Client: The target is bacterial mannose-6-phosphate isomerase, or possibly one domain of it: MISGRRGCSFFTPVNYSQQLAYMHHPVGKIIESHLHEPVPREVIYTQEVLLVKRGKLRVDFYDDSQRFLESRILSGGDVILLASGGHGFEVLEEVEMIEVKQGPYAGDQDKTRFNGVSTEDGN
The starting binder is a nanobody: QVQLVESGGGSVQAGGSLRLSCAASGSTSGILVMGWFRQAPGKEREGVAALITAFGTTYYADSVKGRFTVSLDNAKNTVYLQMNSLKPEDTALYYCAATGILIISKELLQPYQYWGQGTQVTVSA

A model of the two together, with the target as the first chain:
């Protein structure tokens, strides 16, 4: 099990196009005011973060050859980074979630669709 | 595609130490988490330790905390499990695992995409 800790927990390599950290700070903590300057970056992979606010979401994981690996059921408070491999979803209980995804938006140009466990009859 | 090869298993008497190694090869730049698992005969596979590769943050099962240390050598793409104060209950087949999938949860284990073949650790009384 991987969970956040007091202070700031960083989870992603510095070269990932999607950066993810967990922050747990006490009352009175000050983060110094700052702004970000433009920095050119090269982005190749579409990476995304899902935060499940409530409900139940089954996530099915696949390897790079589109073979099914396993599933997990996410619920309120769970966060997932989808940086590599294949995945599919099924809503098991009405879900509210936030998606943060690498931009700019590319339509369907950044994905390959395939038949997974949720689209097969279970023969 | 990632291949994981464990080494360093063997037999030791209780109170002894062993160091397991797991060498990763292939497309390793996508790995976010590396971990160690073990399975004793007749028991379910259980998580032992995990390491977040970016910054070396570690997580341990309660049964090994304070005795086992997981570490990473980025230059060699190799994760280690230093096992000290070994007990007969630590006897198991030890697996290295890796994934580019990260779930932050108090309850869920990571879904590991890649697994080694395992290395046997036997601790005699």
How does it sit on the target?

Consultant: The models cannot place it reliably, so its contacts are unknown. All the structures and binding effects here are computed, not measured. Positions run sequentially along each chain, without antibody numbering, and every swap is in the binder.

Client: Take L to F at position 102, E to K at 107 and Y to W at 114, all in CDR3. Does the binder then bind more or less avidly?

Consultant: Less avidly, the predictions suggest. Two side chains grow and a charge reverses, but no dependable pose emerges to explain the loss. The starting design remains the current lead.

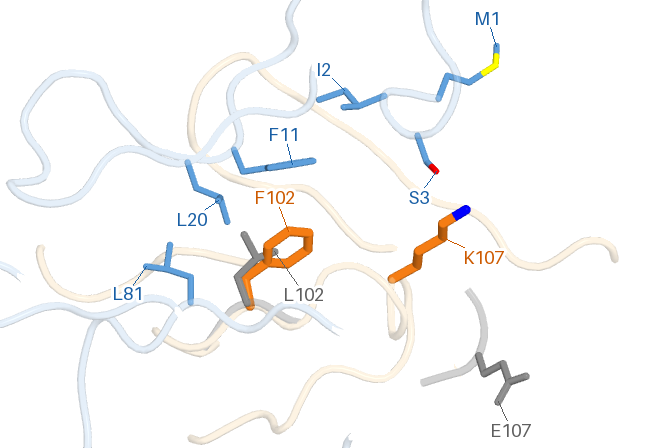
L to F at position 102 and E to K at 107 near target F11 and L81, with old side chains gray, new ones orange and target residues blue. Here and below, any dashes link polar atoms that lie close in one sampled model; only those that persist from model to model count as bonds in the text.

Client: Do F to I at position 55 in CDR2, plus L to H at 108 and Q to N at 113 in CDR3, favour or disfavour binding?

Consultant: They disfavour predicted binding and are dropped. With the placement still uncertain, no contact can be blamed.

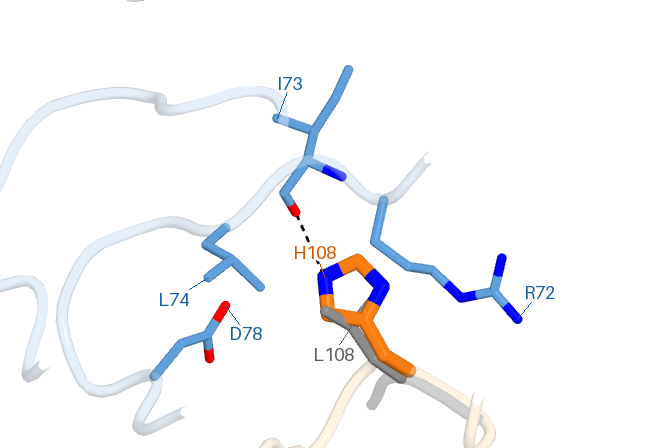
L to H at position 108, with target R72, L74 and D78.

Client: How would binding shift with just L to Q at position 109, in CDR3?

Consultant: It is predicted to weaken, so leucine stays. Trading a hydrocarbon for an amide may cost packing, though no settled pose confirms that.

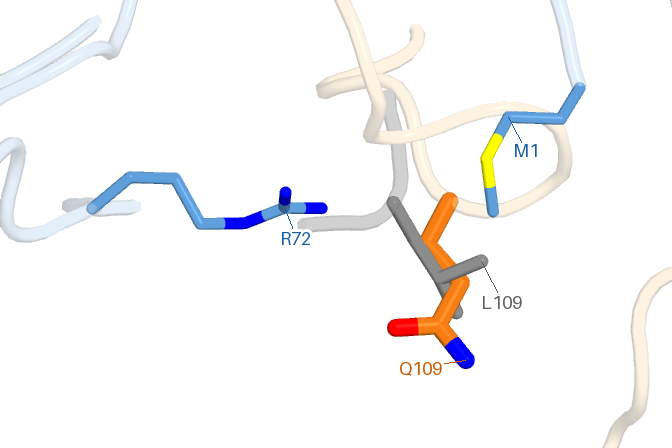
L to Q at position 109, with target M1 and R72.

Client: After Y to D at position 59 in CDR2, is binding more or less avid?

Consultant: Less avid in the models, so tyrosine stays. The binder remains unplaced, but a negative charge may be unwelcome here.

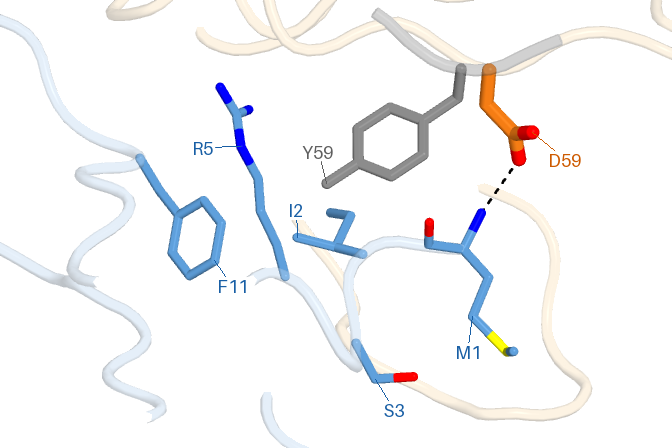
Y to D at position 59, with target M1, S3 and R5.

Client: Comment on L to N at position 32 in CDR1, with G to D at 100 and I to A at 101 in CDR3.

Consultant: Together they disfavour computed binding and are discarded. They remove hydrophobic surface and a flexible glycine, but without a trustworthy pose the cause stays open.

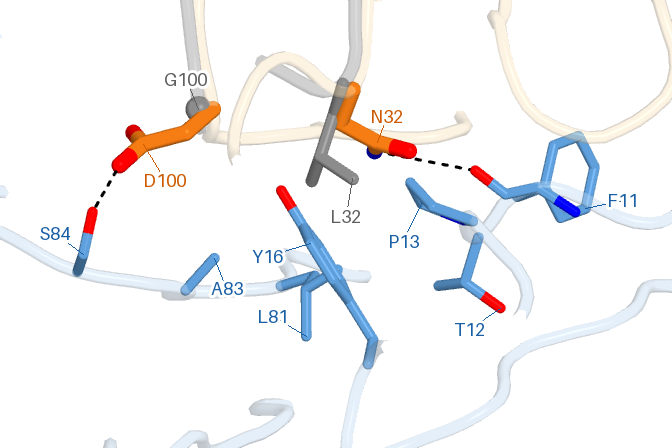
L to N at position 32 and G to D at 100, with target Y16, A83 and S84.

Client: How would binding shift with I to V at position 52, in CDR2?

Consultant: It is expected to strengthen, making this the current lead. The binder now has a credible pose, with its V52 against target I2 and F11. Valine suits those hydrophobic neighbours, though the contacts don't explain why losing one carbon helps.

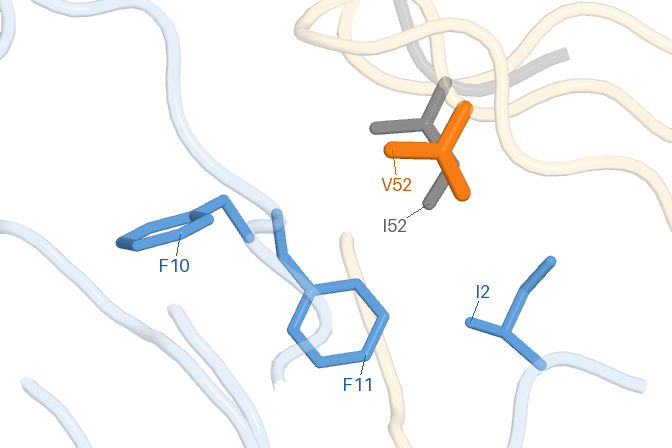
I to V at position 52, with target I2, F10 and F11.

Client: Consider A to F at position 54, I to V at 101, and L to V at both 102 and 108. In that order, the old residues touch the target's T12 and P13; F61; I2, F11 and L81; and L74. More or less avid?

Consultant: Apparently neither; predicted binding looks about unchanged, and the current lead stands. Binder F54 meets target P13 and V14, V101 adds target I80 and L82, and V108 adds target R72. Binder V102 keeps its backbone hydrogen bond to target L81 but packs against F11 alone. Gains and losses may cancel.

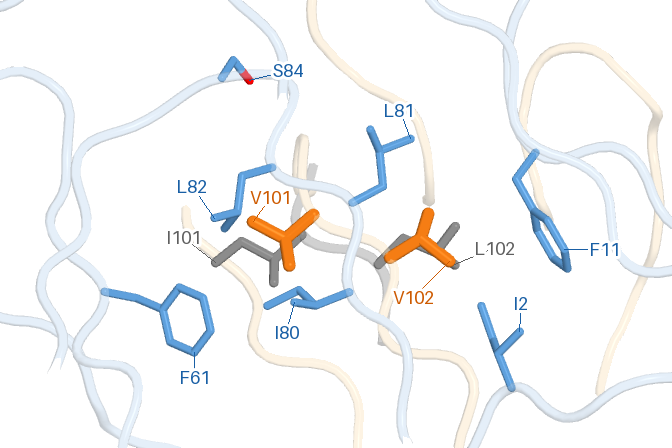
L to V at position 102 and I to V at 101, with target F11, F61 and L81.

Client: Take G to I at position 30, L to K at 109, P to V at 111 and Q to I at 113. G30 grazes target Y16, while L109 touches target M1 and bonds to R72 through its backbone. P111 rests on target F61, E70 and R72, and Q113 on target L69. Does this favour binding?

Consultant: It does in the predictions, and becomes the current lead. Binder I30 makes a backbone hydrogen bond to target Y16 and lies against Y45 and S84. Binder K109 keeps the backbone bond, V111 keeps proline's partners, and I113 makes only glancing contact. Better anchoring of CDR1 is plausible, but no swap is isolated.

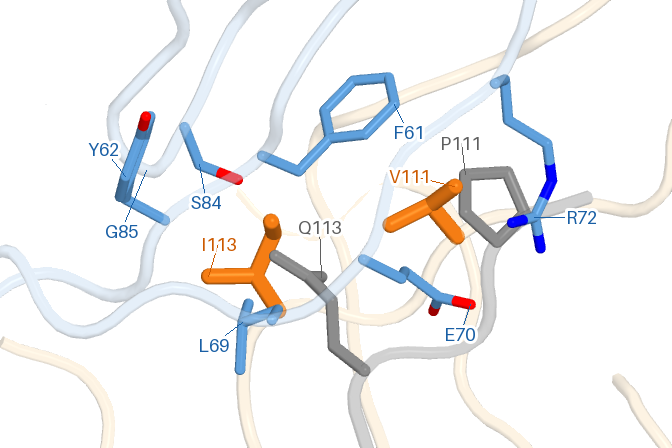
P to V at position 111 and Q to I at 113, with target F61, L69 and R72.

Client: How would binding shift with I to L at position 31, L to T at 32, G to S at 100 and Y to S at 114? I31 brushes target P13, and L32 touches target T12, Y16 and L81. G100's backbone bonds to target A83 and S84, while Y114 bonds to target D64 and leans on D64 and S84.

Consultant: It is predicted to weaken sharply, so none is kept. Binder L31 stays peripheral, T32 retains only target Y16, and S114 has no lasting contact. Binder S100 bonds to target S84 but loses A83. Lost packing and hydrogen bonds probably add up.

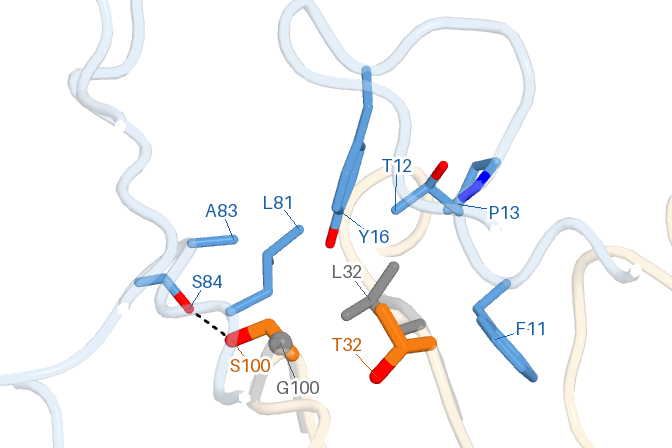
G to S at position 100 and L to T at 32, with target Y16, A83 and S84.

Client: This step is G to E at position 100, S to Y at 105 and Y to W at 114. G100 and Y114 hold those same contacts, and S105 hydrogen-bonds to target D78. More or less avid?

Consultant: Far less avid, by prediction, and the current lead stays. The pose becomes unreliable. Each swap enlarges a hydrogen-bonding residue, so crowding may disrupt a close polar fit.

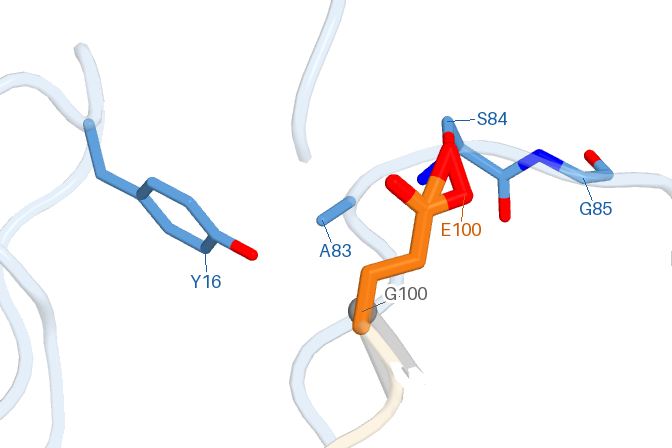
G to E at position 100, with target Y16, A83 and S84.

Client: Comment on S to R at position 29, I to A at 101 and I to N at 113. S29 skims target N15, Y16 and Y45, I101 nestles against target F61, I80 and L82, and I113 brushes the target around L69.

Consultant: They strongly disfavour modelled binding and are dropped. Binder R29 gains a backbone bond to target Y16, and N113 bonds to target Y62's backbone. However, A101 loses target I80, and binder G100 loses its bond to target S84. New polar contacts seemingly cannot repay those losses.

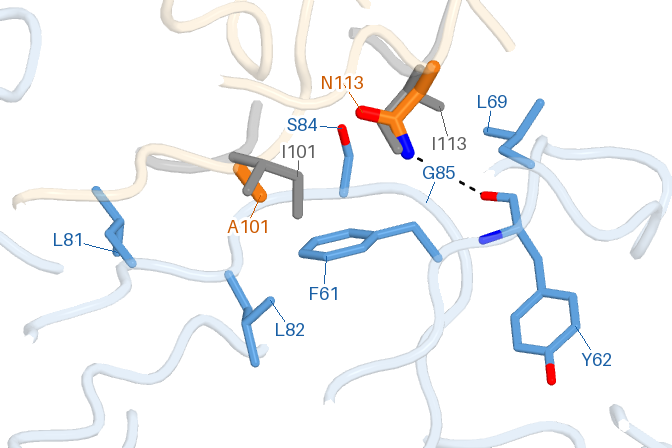
I to A at position 101 and I to N at 113, with target F61, Y62 and L82.

Client: How would binding shift with L to V at position 32, Q to E at 110 and Y to M at 114? L32 touches target T12, Y16 and L81, and Y114 target D64 and S84. Q110 touches target M1 and bonds to R72 through its backbone.

Consultant: It is expected to weaken greatly, leaving the current lead in place. No clear pose survives. Methionine cannot replace tyrosine's hydroxyl bond to target D64, which may contribute.

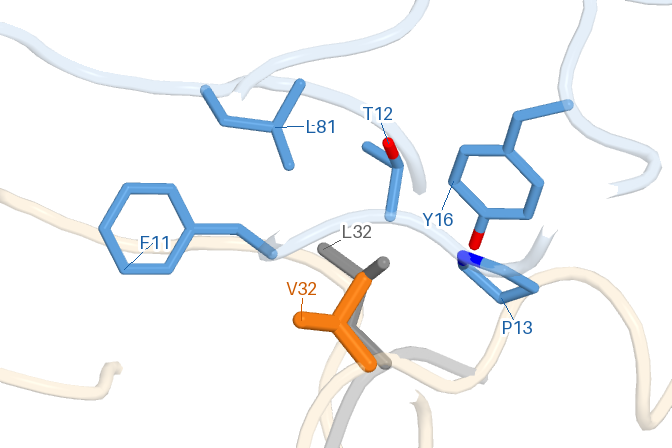
L to V at position 32, with target T12, Y16 and L81.

Client: Take L to I at position 32, V to I at 52 and L to Y at 102. L32 sits as before, V52 hardly reaches target F11, and L102 touches F11 while pairing backbones with target L81. More or less avid?

Consultant: More avid, the models suggest, and this becomes the current lead. Binder I32 shifts to target F11 and P13, while Y102 keeps leucine's contacts. The restored I52 and the binder's F55 also press on target F11. Enclosing that ring may explain the gain, and valine is evidently not required at 52.

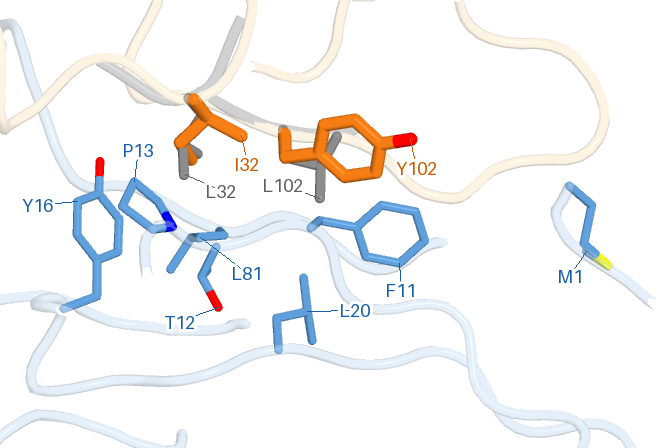
L to I at position 32 and L to Y at 102, with target F11, P13 and L81.

Client: Does F to I at position 55, alone, favour binding? The phenylalanine lies against target F10 and F11.

Consultant: It neither favours nor disfavours predicted binding, so it is not adopted. Binder I55 keeps only target F10, while binder I52, A54 and A59's counterpart in this design, Y59, pick up target I2, T12 and M1 respectively, perhaps compensating.

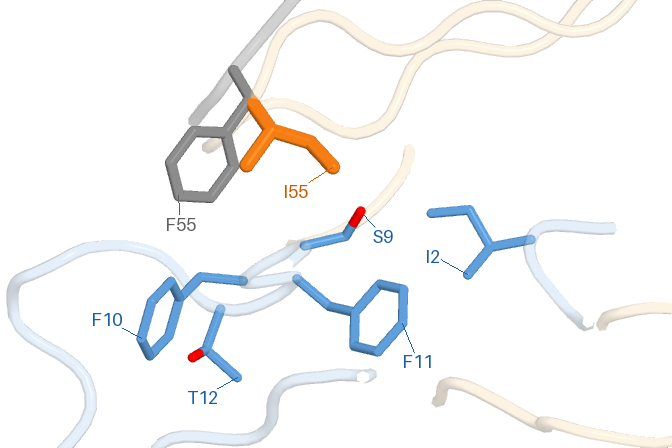
F to I at position 55, with target F10 and F11.

Client: How would binding shift with I to P at position 52, K to Y at 106 and Y to G at 112? I52 rests on target F11, K106 grazes target D78, and Y112 grazes target L69 and E70.

Consultant: A large weakening is predicted, and the swaps are discarded. The binder can no longer be placed reliably. Proline restricts a backbone and glycine loosens one, so the loops may lose their shape.

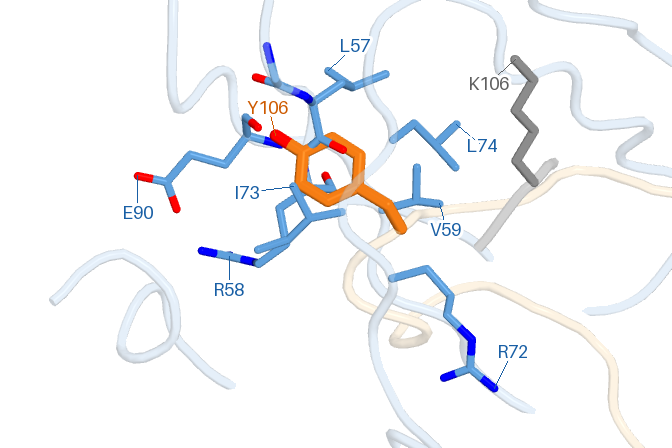
K to Y at position 106, laid onto the earlier design's pose, with target R58, R72 and L74.

Client: Comment on F to I at position 55 together with Y to A at 59 and L to P at 108. F55 touches target F10 and F11, Y59 skims target M1, and L108 lies on target R72 and L74.

Consultant: They favour computed binding and enter the current lead. Binder I55 meets target F11 and A59 meets target M1, while P108 has no steady partner. Binder I52 gains target I2, and I103 gains target R72. The swap at 55 was about neutral alone, so the gain probably needs one or both of the others, perhaps through proline shaping CDR3.

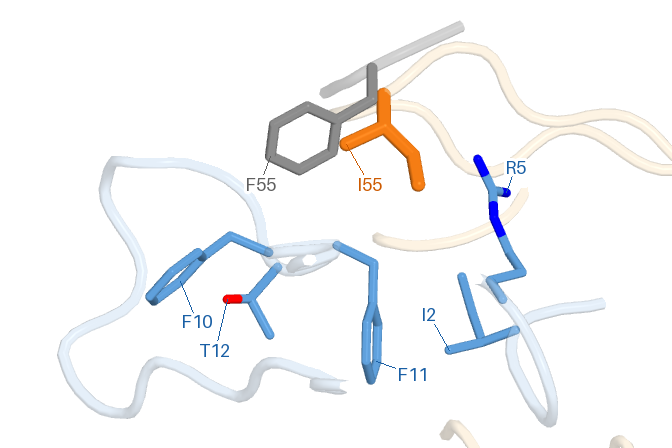
F to I at position 55, with target I2, F10 and F11.

Client: Which design is best overall?

Consultant: That one, predicted to bind far better than the start, with moderate confidence in its interface: QVQLVESGGGSVQAGGSLRLSCAASGSTSIIIVMGWFRQAPGKEREGVAALITAIGTTAYADSVKGRFTVSLDNAKNTVYLQMNSLKPEDTALYYCAATGIYIISKEPKQVYIYWGQGTQVTVSA

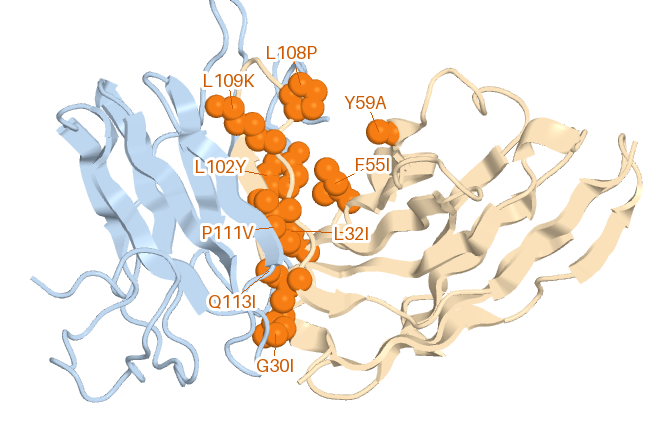
The final complex, with the target pale blue, the binder pale orange and side chains that differ from the start as orange spheres.

Client: What does this target want from a binder?

Consultant: The predictions favour a CDR3 that pairs backbones with the target, joining binder G100, Y102 and I104 to target A83, L81 and V79. Branched hydrophobic side chains at binder 101, 103 and 111 cover the target around F61, L74 and I80. Isoleucines at 32, 52, 55 and 104, with Y102, surround target F11, while binder I30 rests on target Y45 and S84.

They also favour polar partners for the target's charges: hydroxyls at binder 57, 105 and 114 for target R5, D78 and D64, and lysine at 109 for a salt bridge with target D78.

They argue against replacing binder G100 or Y114, cutting 101 to alanine, or making 32 smaller or polar, although those swaps come only in combinations. Aspartate at 59 and glutamine at 109 each weaken the starting design's predicted binding on their own.